Biochemist: The target is a Macrococcus catalase: MKDKAFYIIQTIERLAKTAKGGKRAHTKGFNYSGEVKLNVEGQKLLGQYHKAHVRLSDALTTKNHISKLVPLKGMAIRFEGSNPIDLVLVTFPYFPWTKADSIYKIAQYSNAIHDANNIGVKLNLFRYLMKIEEFHKEWKKFILNQPILPTFKVKTYYNLHYFKTSDNQIVRFRTTLKGEMIILQAEIHQQPHPISELPNNYQLVDIGTIQLKEAAKENIEVFDLFQTGSNLTPLADDEIIQLRSELYIISHQRRIAEGIDYDNVIPLDKLD

The starting binder is a nanobody: EVQLVESGGGLVQAGGSLRLSCVASGIVIKNKYMAWYRQPPGNERDWVATIALTLERYADSVKGRFTVSRDNAKNTLYLQMNSLEPEDTATYYCWDNYHKIWGQGTLVTVSS

Backbone model:
Amino acid sequence: MKDKAFYIIQTIERLAKTAKGGKRAHTKGFNYSGEVKLNVEGQKLLGQYHKAHVRLSDALTTKNHISKLVPLKGMAIRFEGSNPIDLVLVTFPYFPWTKADSIYKIAQYSNAIHDANNIGVKLNLFRYLMKIEEFHKEWKKFILNQPILPTFKVKTYYNLHYFKTSDNQIVRFRTTLKGEMIILQAEIHQQPHPISELPNNYQLVDIGTIQLKEAAKENIEVFDLFQTGSNLTPLADDEIIQLRSELYIISHQRRIAEGIDYDNVIPLDKLD
Amino acid sequence: EVQLVESGGGLVQAGGSLRLSCVASGIVIKNKYMAWYRQPPGNERDWVATIALTLERYADSVKGRFTVSRDNAKNTLYLQMNSLEPEDTATYYCWDNYHKIWGQGTLVTVSS
């Protein structure tokens, strides 16, 4: 897992523009402060919170007009306090890959295409890349069923991973942005689900709102998967969640090693 | 008020063992990105170990000898140090990444 995660991060940095001191590709995003109002169910699941930082962004890191045609948007929420909760949500209702190995293969083919010096070889490698079943198979269905609108509004955002509460409930959060208000909901599940499958057999519960107030003075780009408050524990038995946790740690440590000052600084010694 | 308090340091002979504790108050350390650092006399702080969720990471100089862990019920971070060497002599600190706070440190001295 760690070696595959390291390879994936190196590939991303190499392909996305690696000459800028090893910085990751910057996503365009908008940051807001917000007022949190949780109902009884929301307080049970999350705790007591009154303020949040919200970031709206494109979920893909590509910097071309194609990202506007893909309806994949991101919302990240930090519930502020002594025990903050970070939620990372996207407009895709499930994670499209079931195995870390699929993401590793995508990175391998992407590097091979980059290194090839022959158009025929590049096109053939691209053909093999497009045959990676899990991502390619589901993408068409998602695109064909989505409205093509360059907006963050009137979309449902889904957490990328599930949580276990201290009383053993399985939950996933979702939001809807209507005007300047975020409507918060929780899916209450009877059993764990793979994040790569569309869930069913859950109770949907309203848990509160976040009223967006003003543009935030701080530009927070990095949300910490390990900021879970006092009641939530991320389900970590999913292979993709484990991979994402490794990617987060490696990416953060490499930025520190390059002398980049971050709010959430973790010194790098050696990743291997 | 958020506080981290390290303890368990002291004088130990080479080859010995110590367990350091870092008791947190004002925050819940469950799942959080927490770390141990050390500052040898007259030197800068060096990273020692990190724990995040279920993942543990170690500096090469301590890998296989040190173990980071936490007890959620006691809200305490631990560093188990085995096979101590004189080069491990330092003041050891725990670190909360979100609040960017250090504890006051606990001195570990390893004699030859």
């Amino acid at each position: 897992m760690k070696d595959k995660a390291f390879y994936i991060i190196q590939t991303i940095e190499r392909l996305a523009k690696t000459a800028k001191g090893g910085k990751r590709a910057h996503t365009k995003g908008f940051n807001y402060s917000g007022e949190v109002k949780l109902n009884v169910e929301g307080q049970k699941l999350l705790g007591q919170y009154h303020k949040a930082h919200v970031r709206l962004s494109d979920a893909l890191t590509t910097k071309n007009h194609i990202s506007k045609l893909v309806p994949l948007k991101g919302m990240a929420i930090r519930f502020e306090g002594s025990n903050p909760i970070d939620l990372v949500l996207v407009t895709f209702p499930y994670f499209p890959w079931t195995k870390a190995d699929s993401i590793y293969k995508i990175a391998q083919y992407s590097n091979a295409i980059h290194d090839a010096n022959n158009i025929g070889v590049k096109l053939n490698l691209f053909r093999y890349l497009m045959k990676i079943e899990e991502f390619h198979k589901e993408w068409k269905k998602f695109i064909l069923n989505q409205p093509i609108l360059p907006t963050f509004k009137v979309k449902t955002y889904y957490n990328l991973h599930y949580f276990k509460t201290s009383d053993n409930q399985i939950v996933r959060f979702r939001t809807t942005l209507k005007g300047e208000m975020i409507i918060l909901q929780a899916e209450i599940h009877q059993q764990p689900h793979p994040i790569s499958e569309l869930p069913n057999n859950y109770q949907l519960v309203d848990i509160g709102t976040i009223q967006l107030k003003e543009a935030a003075k701080e530009n927070i780009e990095v949300f910490d998967l390990f900021q879970t408050g006092s009641n939530l524990t991320p389900l970590a038995d999913d292979e993709i969640i484990q991979l994402r946790s490794e990617l987060y740690i490696i990416s953060h440590q490499r930025r520190i090693a390059e002398g980049i000052d971050y709010d959430n600084v973790i010194p790098l010694d050696k990743l291997d | 008020e958020v506080q981290l308090v390290e303890s368990g340091g002291g004088l130990v002979q080479a080859g010995g063992s110590l367990r350091l504790s870092c008791v947190a108050s004002g925050i819940v350390i469950k799942n959080k990105y927490m770390a141990w650092y050390r500052q040898p006399p007259g030197n800068e702080r060096d990273w020692v170990a990190t724990i995040a969720l279920t993942l543990e990471r170690y500096a090469d100089s301590v890998k296989g000898r040190f173990t980071v862990s936490r007890d959620n019920a006691k809200n305490t971070l631990y560093l188990q140090m085995n096979s101590l060497e004189p080069e491990d002599t330092a003041t050891y600190y725990c670190w909360d990444n979100y609040h960017k706070i250090w504890g006051q440190g606990t001195l570990v001295t390893v004699s030859s």

Where do they meet?

Structural biologist: At a target helix bearing Ser245, Glu246, Ile249, His252 and Gln253, and at loops around Ser82 and Phe226. Numbering is sequential along each chain, without an antibody scheme. All structures and binding effects here are computed, not measured.

Biochemist: True or false: with A52S+L55S, the nanobody no longer binds as well.

Structural biologist: True, predicted binding is far weaker. Binder Ala52 originally rests against target Phe226, and Leu55 against target Ser245, Glu246 and Ile249. The mutant cannot be placed reliably, leaving the cause unclear. The start remains the current lead.

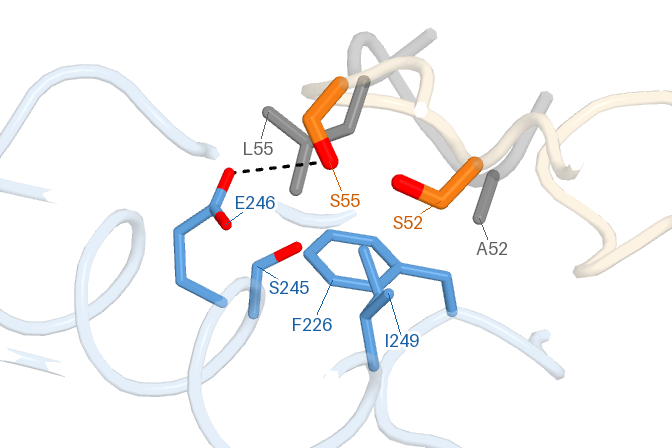
A52S+L55S near target Phe226 and Ile249, with old side chains gray, new ones orange and target residues blue. The close-ups each come from a single predicted structure, whose polar contacts are dashed; the text follows the consensus of the predictions, so the two can differ.

Biochemist: True or false: the I27L+L55S mutant binds less tightly than the current lead.

Structural biologist: False; it is predicted to bind more tightly, and both substitutions stay. Binder position 27 only grazes the target either way. Ser55, in CDR2, keeps leucine's neighbours and adds hydrogen bonds to target Ser245 and Glu246. A hydroxyl plausibly suits this polar patch, though CDR1 contacts also shift.

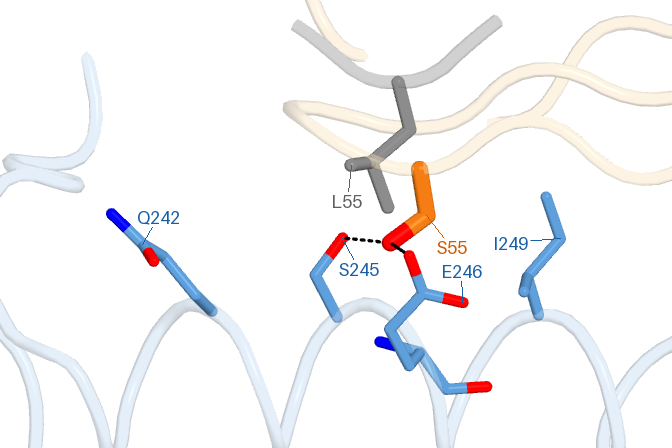
L55S beside target Ser245, Glu246 and Ile249.

Biochemist: What is the expected outcome of V28T+Y98S?

Structural biologist: Probably greatly diminished binding, with no dependable pose. In the current lead, Val28 touches target Asn83 and Ser230, while Tyr98 lies against target Arg78 and Pro84 and hydrogen-bonds to Gly81's backbone. Serine may lack that reach, but either substitution could be responsible.

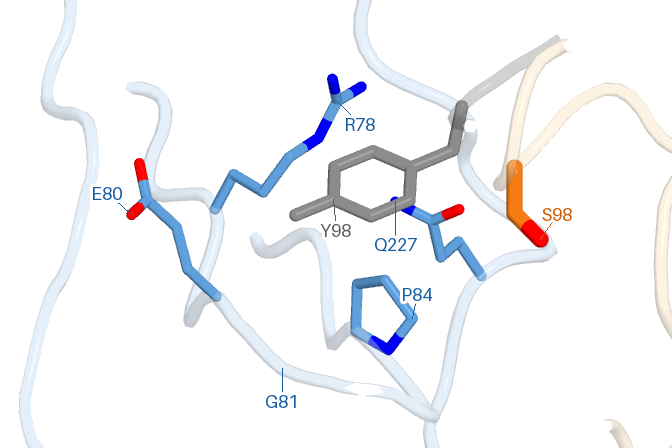
Y98S beside target Arg78, Gly81 and Pro84.

Biochemist: Does G26S+L27F improve binding, or is it a liability?

Structural biologist: Neither; it is predicted to be about neutral, so the current lead stands. Both CDR1 positions skim the target's Ser82 loop before and after, which may explain why extra bulk matters little.

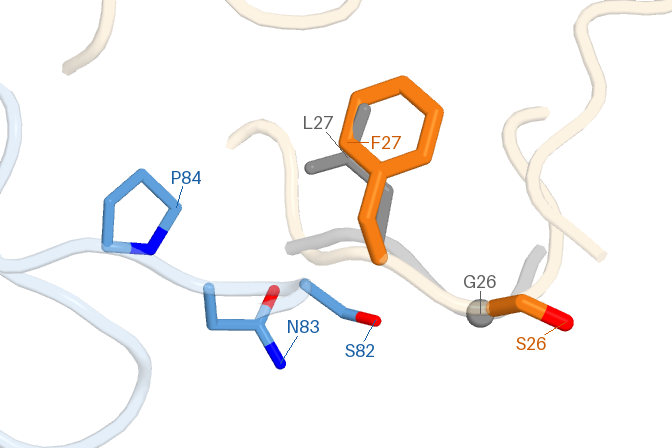
G26S+L27F beside target Ser82 and Asn83.

Biochemist: If you tried L27R+Y98T, what would you anticipate?

Structural biologist: A steep predicted decline, without a credible pose. Binder Leu27 is peripheral, so I suspect the loss of Tyr98's ring against target Arg78 and Pro84, although the added charge could also matter.

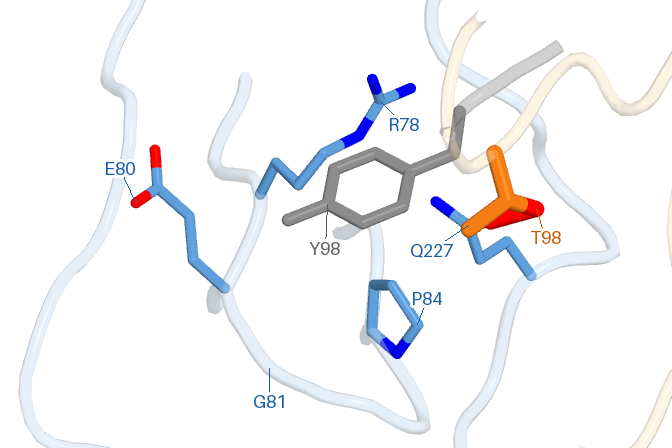
Y98T beside target Arg78 and Pro84.

Biochemist: True or false: with K32Y+Y33S, the nanobody no longer binds as well.

Structural biologist: True, modelled binding is far poorer, and placement uncertain. Binder Lys32 meets target Gln227, while Tyr33 covers target Ile249 and His252. Serine might leave that surface bare, or the new tyrosine might fit badly.

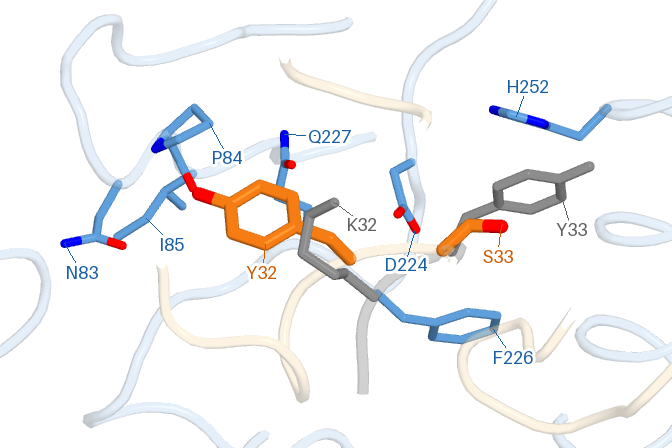
K32Y+Y33S laid onto the earlier pose, near target Gln227 and His252.

Biochemist: True or false: the S55L+Y98W mutant binds less tightly.

Structural biologist: True, much less tightly in the prediction, with no reliable pose. Leucine cannot make binder Ser55's side-chain hydrogen bonds, and tryptophan lacks Tyr98's hydroxyl. Since the start accommodates Leu55, the bulkier ring is suspect, though not isolated.

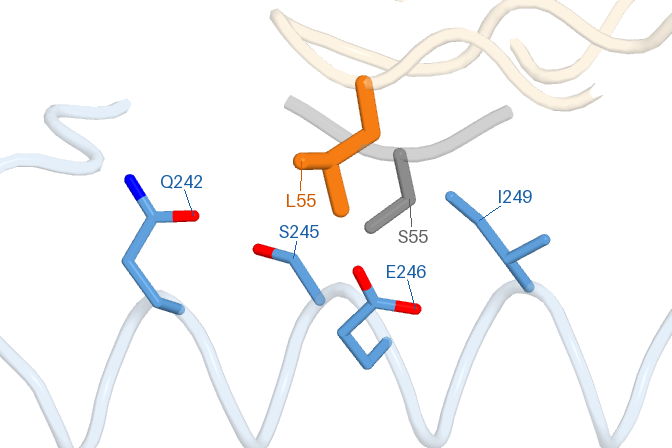
S55L beside target Ser245 and Glu246.

Biochemist: What is the expected outcome of K30A+A52S?

Structural biologist: Probably improved binding, and this becomes the current lead. Binder Ala30 gives up lysine's hydrogen bonds to target Ser230 and Thr233. Ser52 keeps alanine's backbone bond to target Ser245 and contact with Ile249, but leaves Phe226. Binder Trp102 gains contact with target Tyr262. These changes don't readily explain the gain. Both serines from the first mutant are now present, so context seems to matter.

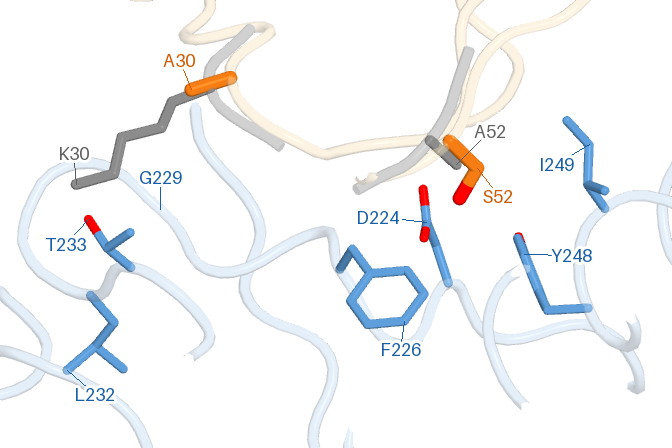
K30A+A52S near target Phe226, Thr233 and Ile249.

Biochemist: Does R57L+N97D improve binding, or is it a liability?

Structural biologist: It improves predicted binding, and both substitutions carry forward. Binder Leu57 keeps arginine's contacts with target Ile249 and Ile250 and adds Lys2 and Gln253. An uncharged, greasy side chain plausibly suits two isoleucines beside a lysine. In CDR3, Asp97 turns simple contact with target His252 into a hydrogen bond and reaches Ile256, although binder Trp102's contact disappears. Either substitution could supply the gain.

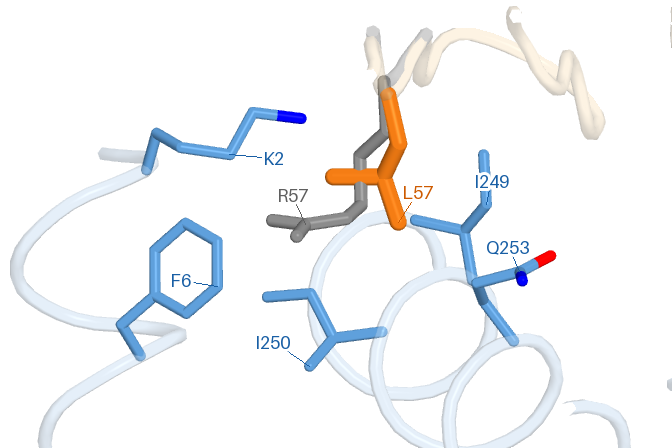
R57L beside target Lys2, Ile249 and Ile250.

Biochemist: If you tried K32N+T50H, what would you anticipate?

Structural biologist: A large computed decline, with no convincing pose. Binder Lys32 hydrogen-bonds to target Gln227, while Thr50 touches target Ile249 and bonds to Gln253. Asparagine may be too short, or histidine too bulky, to preserve this.

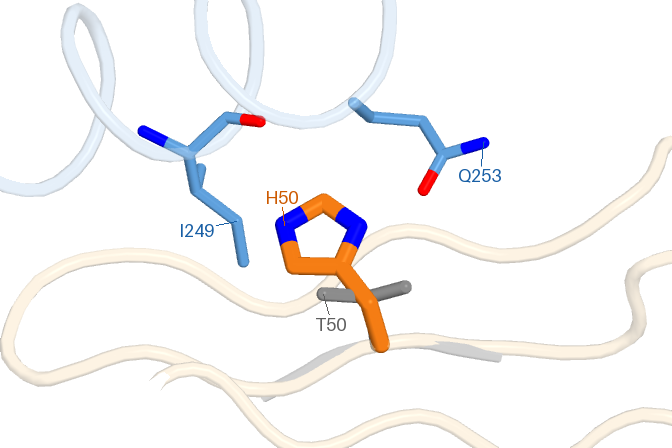
T50H laid onto the earlier pose, beside target Ile249 and Gln253.

Biochemist: True or false: with L53I+H99N, the nanobody no longer binds as well.

Structural biologist: True, predicted binding falls sharply, and the pose is unresolved. Binder Leu53 nestles among target Phe226, Ala236 and Ser245, and His99 hydrogen-bonds to target Ser82's backbone. Isoleucine's earlier branching or asparagine's shorter reach might spoil the fit.

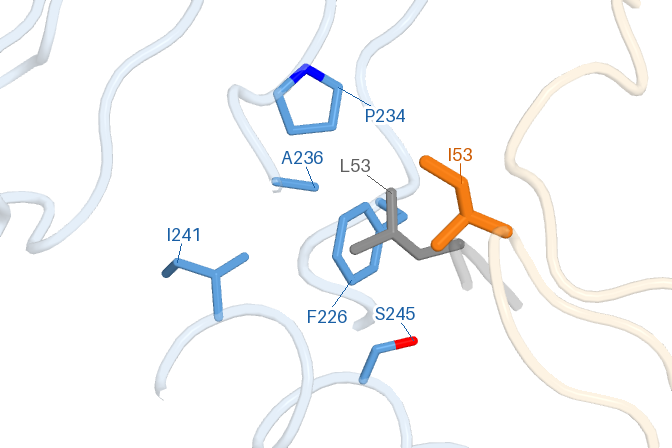
L53I beside target Phe226, Ala236 and Ser245.

Biochemist: True or false: the S52Y+S55L mutant binds less tightly.

Structural biologist: True, far less tightly by prediction, with no trustworthy placement. Both binder serines sit against the target helix at Ile249. Tyrosine may crowd it, while leucine removes the hydroxyl facing target Ser245 and Glu246.

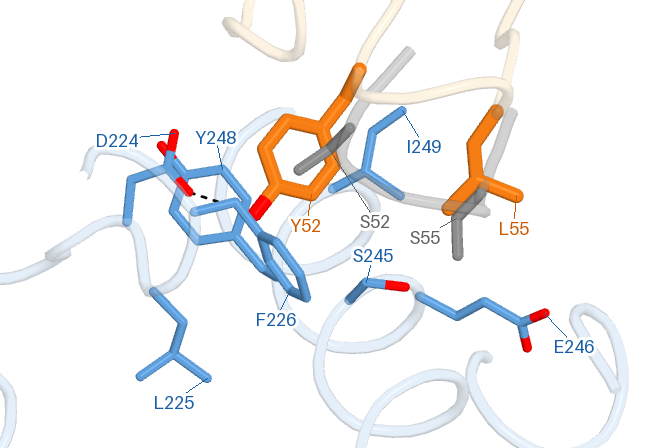
S52Y+S55L near target Ser245, Glu246 and Ile249.

Biochemist: What is the expected outcome of S52V+D97N?

Structural biologist: Probably much diminished binding. Binder Val52 touches target Phe226, Tyr248 and Ile249 but loses the backbone bond to Ser245. Asn97 loses the bond to target His252 and contact with Ile256, and binder Tyr98 releases target Glu80. Extra packing apparently cannot repay those losses.

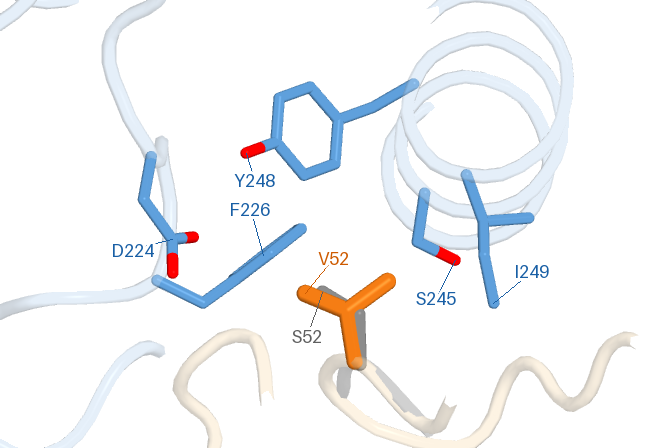
S52V beside target Phe226, Tyr248 and Ile249.

Biochemist: Does Y33H+T54Y improve binding, or is it a liability?

Structural biologist: It's a predicted liability. Binder His33 gains a hydrogen bond to target Asp224 but loses tyrosine's contacts with Gln253 and Ile256. Tyr54 trades threonine's bond to target Ser245 for bonds to the Ala236 and Asp237 backbones. Binder Asp97 also leaves target Ile256, so a looser hold on the helix may outweigh the additions.

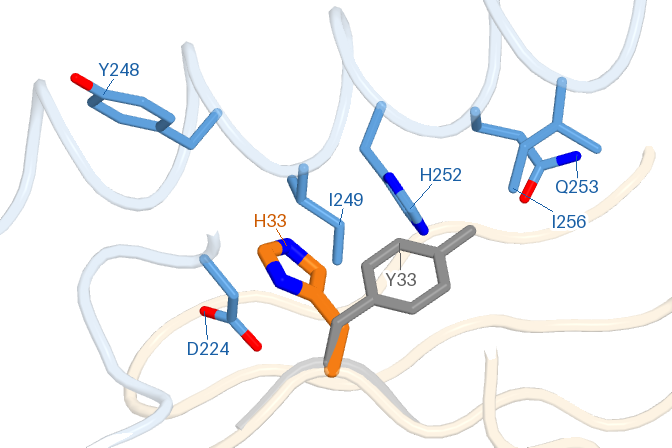
Y33H beside target Asp224, Gln253 and Ile256.

Biochemist: If you tried N31Y+T50V, what would you anticipate?

Structural biologist: A severe modelled decline, with no settled pose. Binder Asn31 lies against target Pro234, where tyrosine may not fit. Valine matches Thr50's shape but lacks a hydroxyl for target Gln253. Their effects cannot be separated.

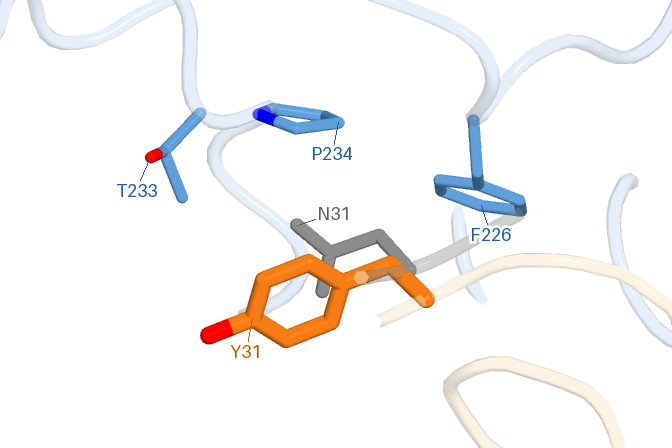
N31Y beside target Phe226, Thr233 and Pro234.

Biochemist: Which design is best overall?

Structural biologist: The one carrying I27L+K30A+A52S+L55S+R57L+N97D, with a confidently modelled interface and far better predicted binding than the start: EVQLVESGGGLVQAGGSLRLSCVASGLVIANKYMAWYRQPPGNERDWVATISLTSELYADSVKGRFTVSRDNAKNTLYLQMNSLEPEDTATYYCWDDYHKIWGQGTLVTVSS

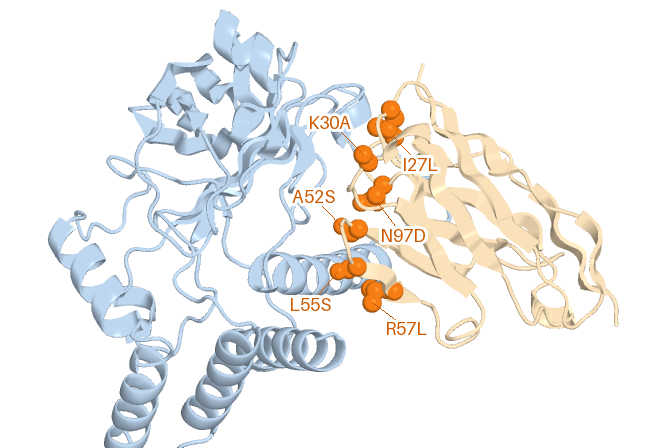
The final complex, target pale blue and binder pale orange, with side chains differing from the start as orange spheres.

Biochemist: So what does this target want from a binder?

Structural biologist: Along the target helix, the predictions favor small serines at binder positions 52 and 55, hydrophobic Leu57, aromatic Tyr33, and hydrogen bonds from Thr50, Thr54 and Asp97. Facing the target loops, they favor keeping binder Val28 and Leu53 for packing, Lys32 for hydrogen bonding, and the rings of Tyr98 and His99. Binder positions 26 and 27 look more forgiving, and Lys30 dispensable. Because substitutions come in pairs, these preferences are inferences, but the predictions argue against enlarging Ser52, replacing Tyr33 or Tyr98, or trading hydrogen bonds to the helix for bulk.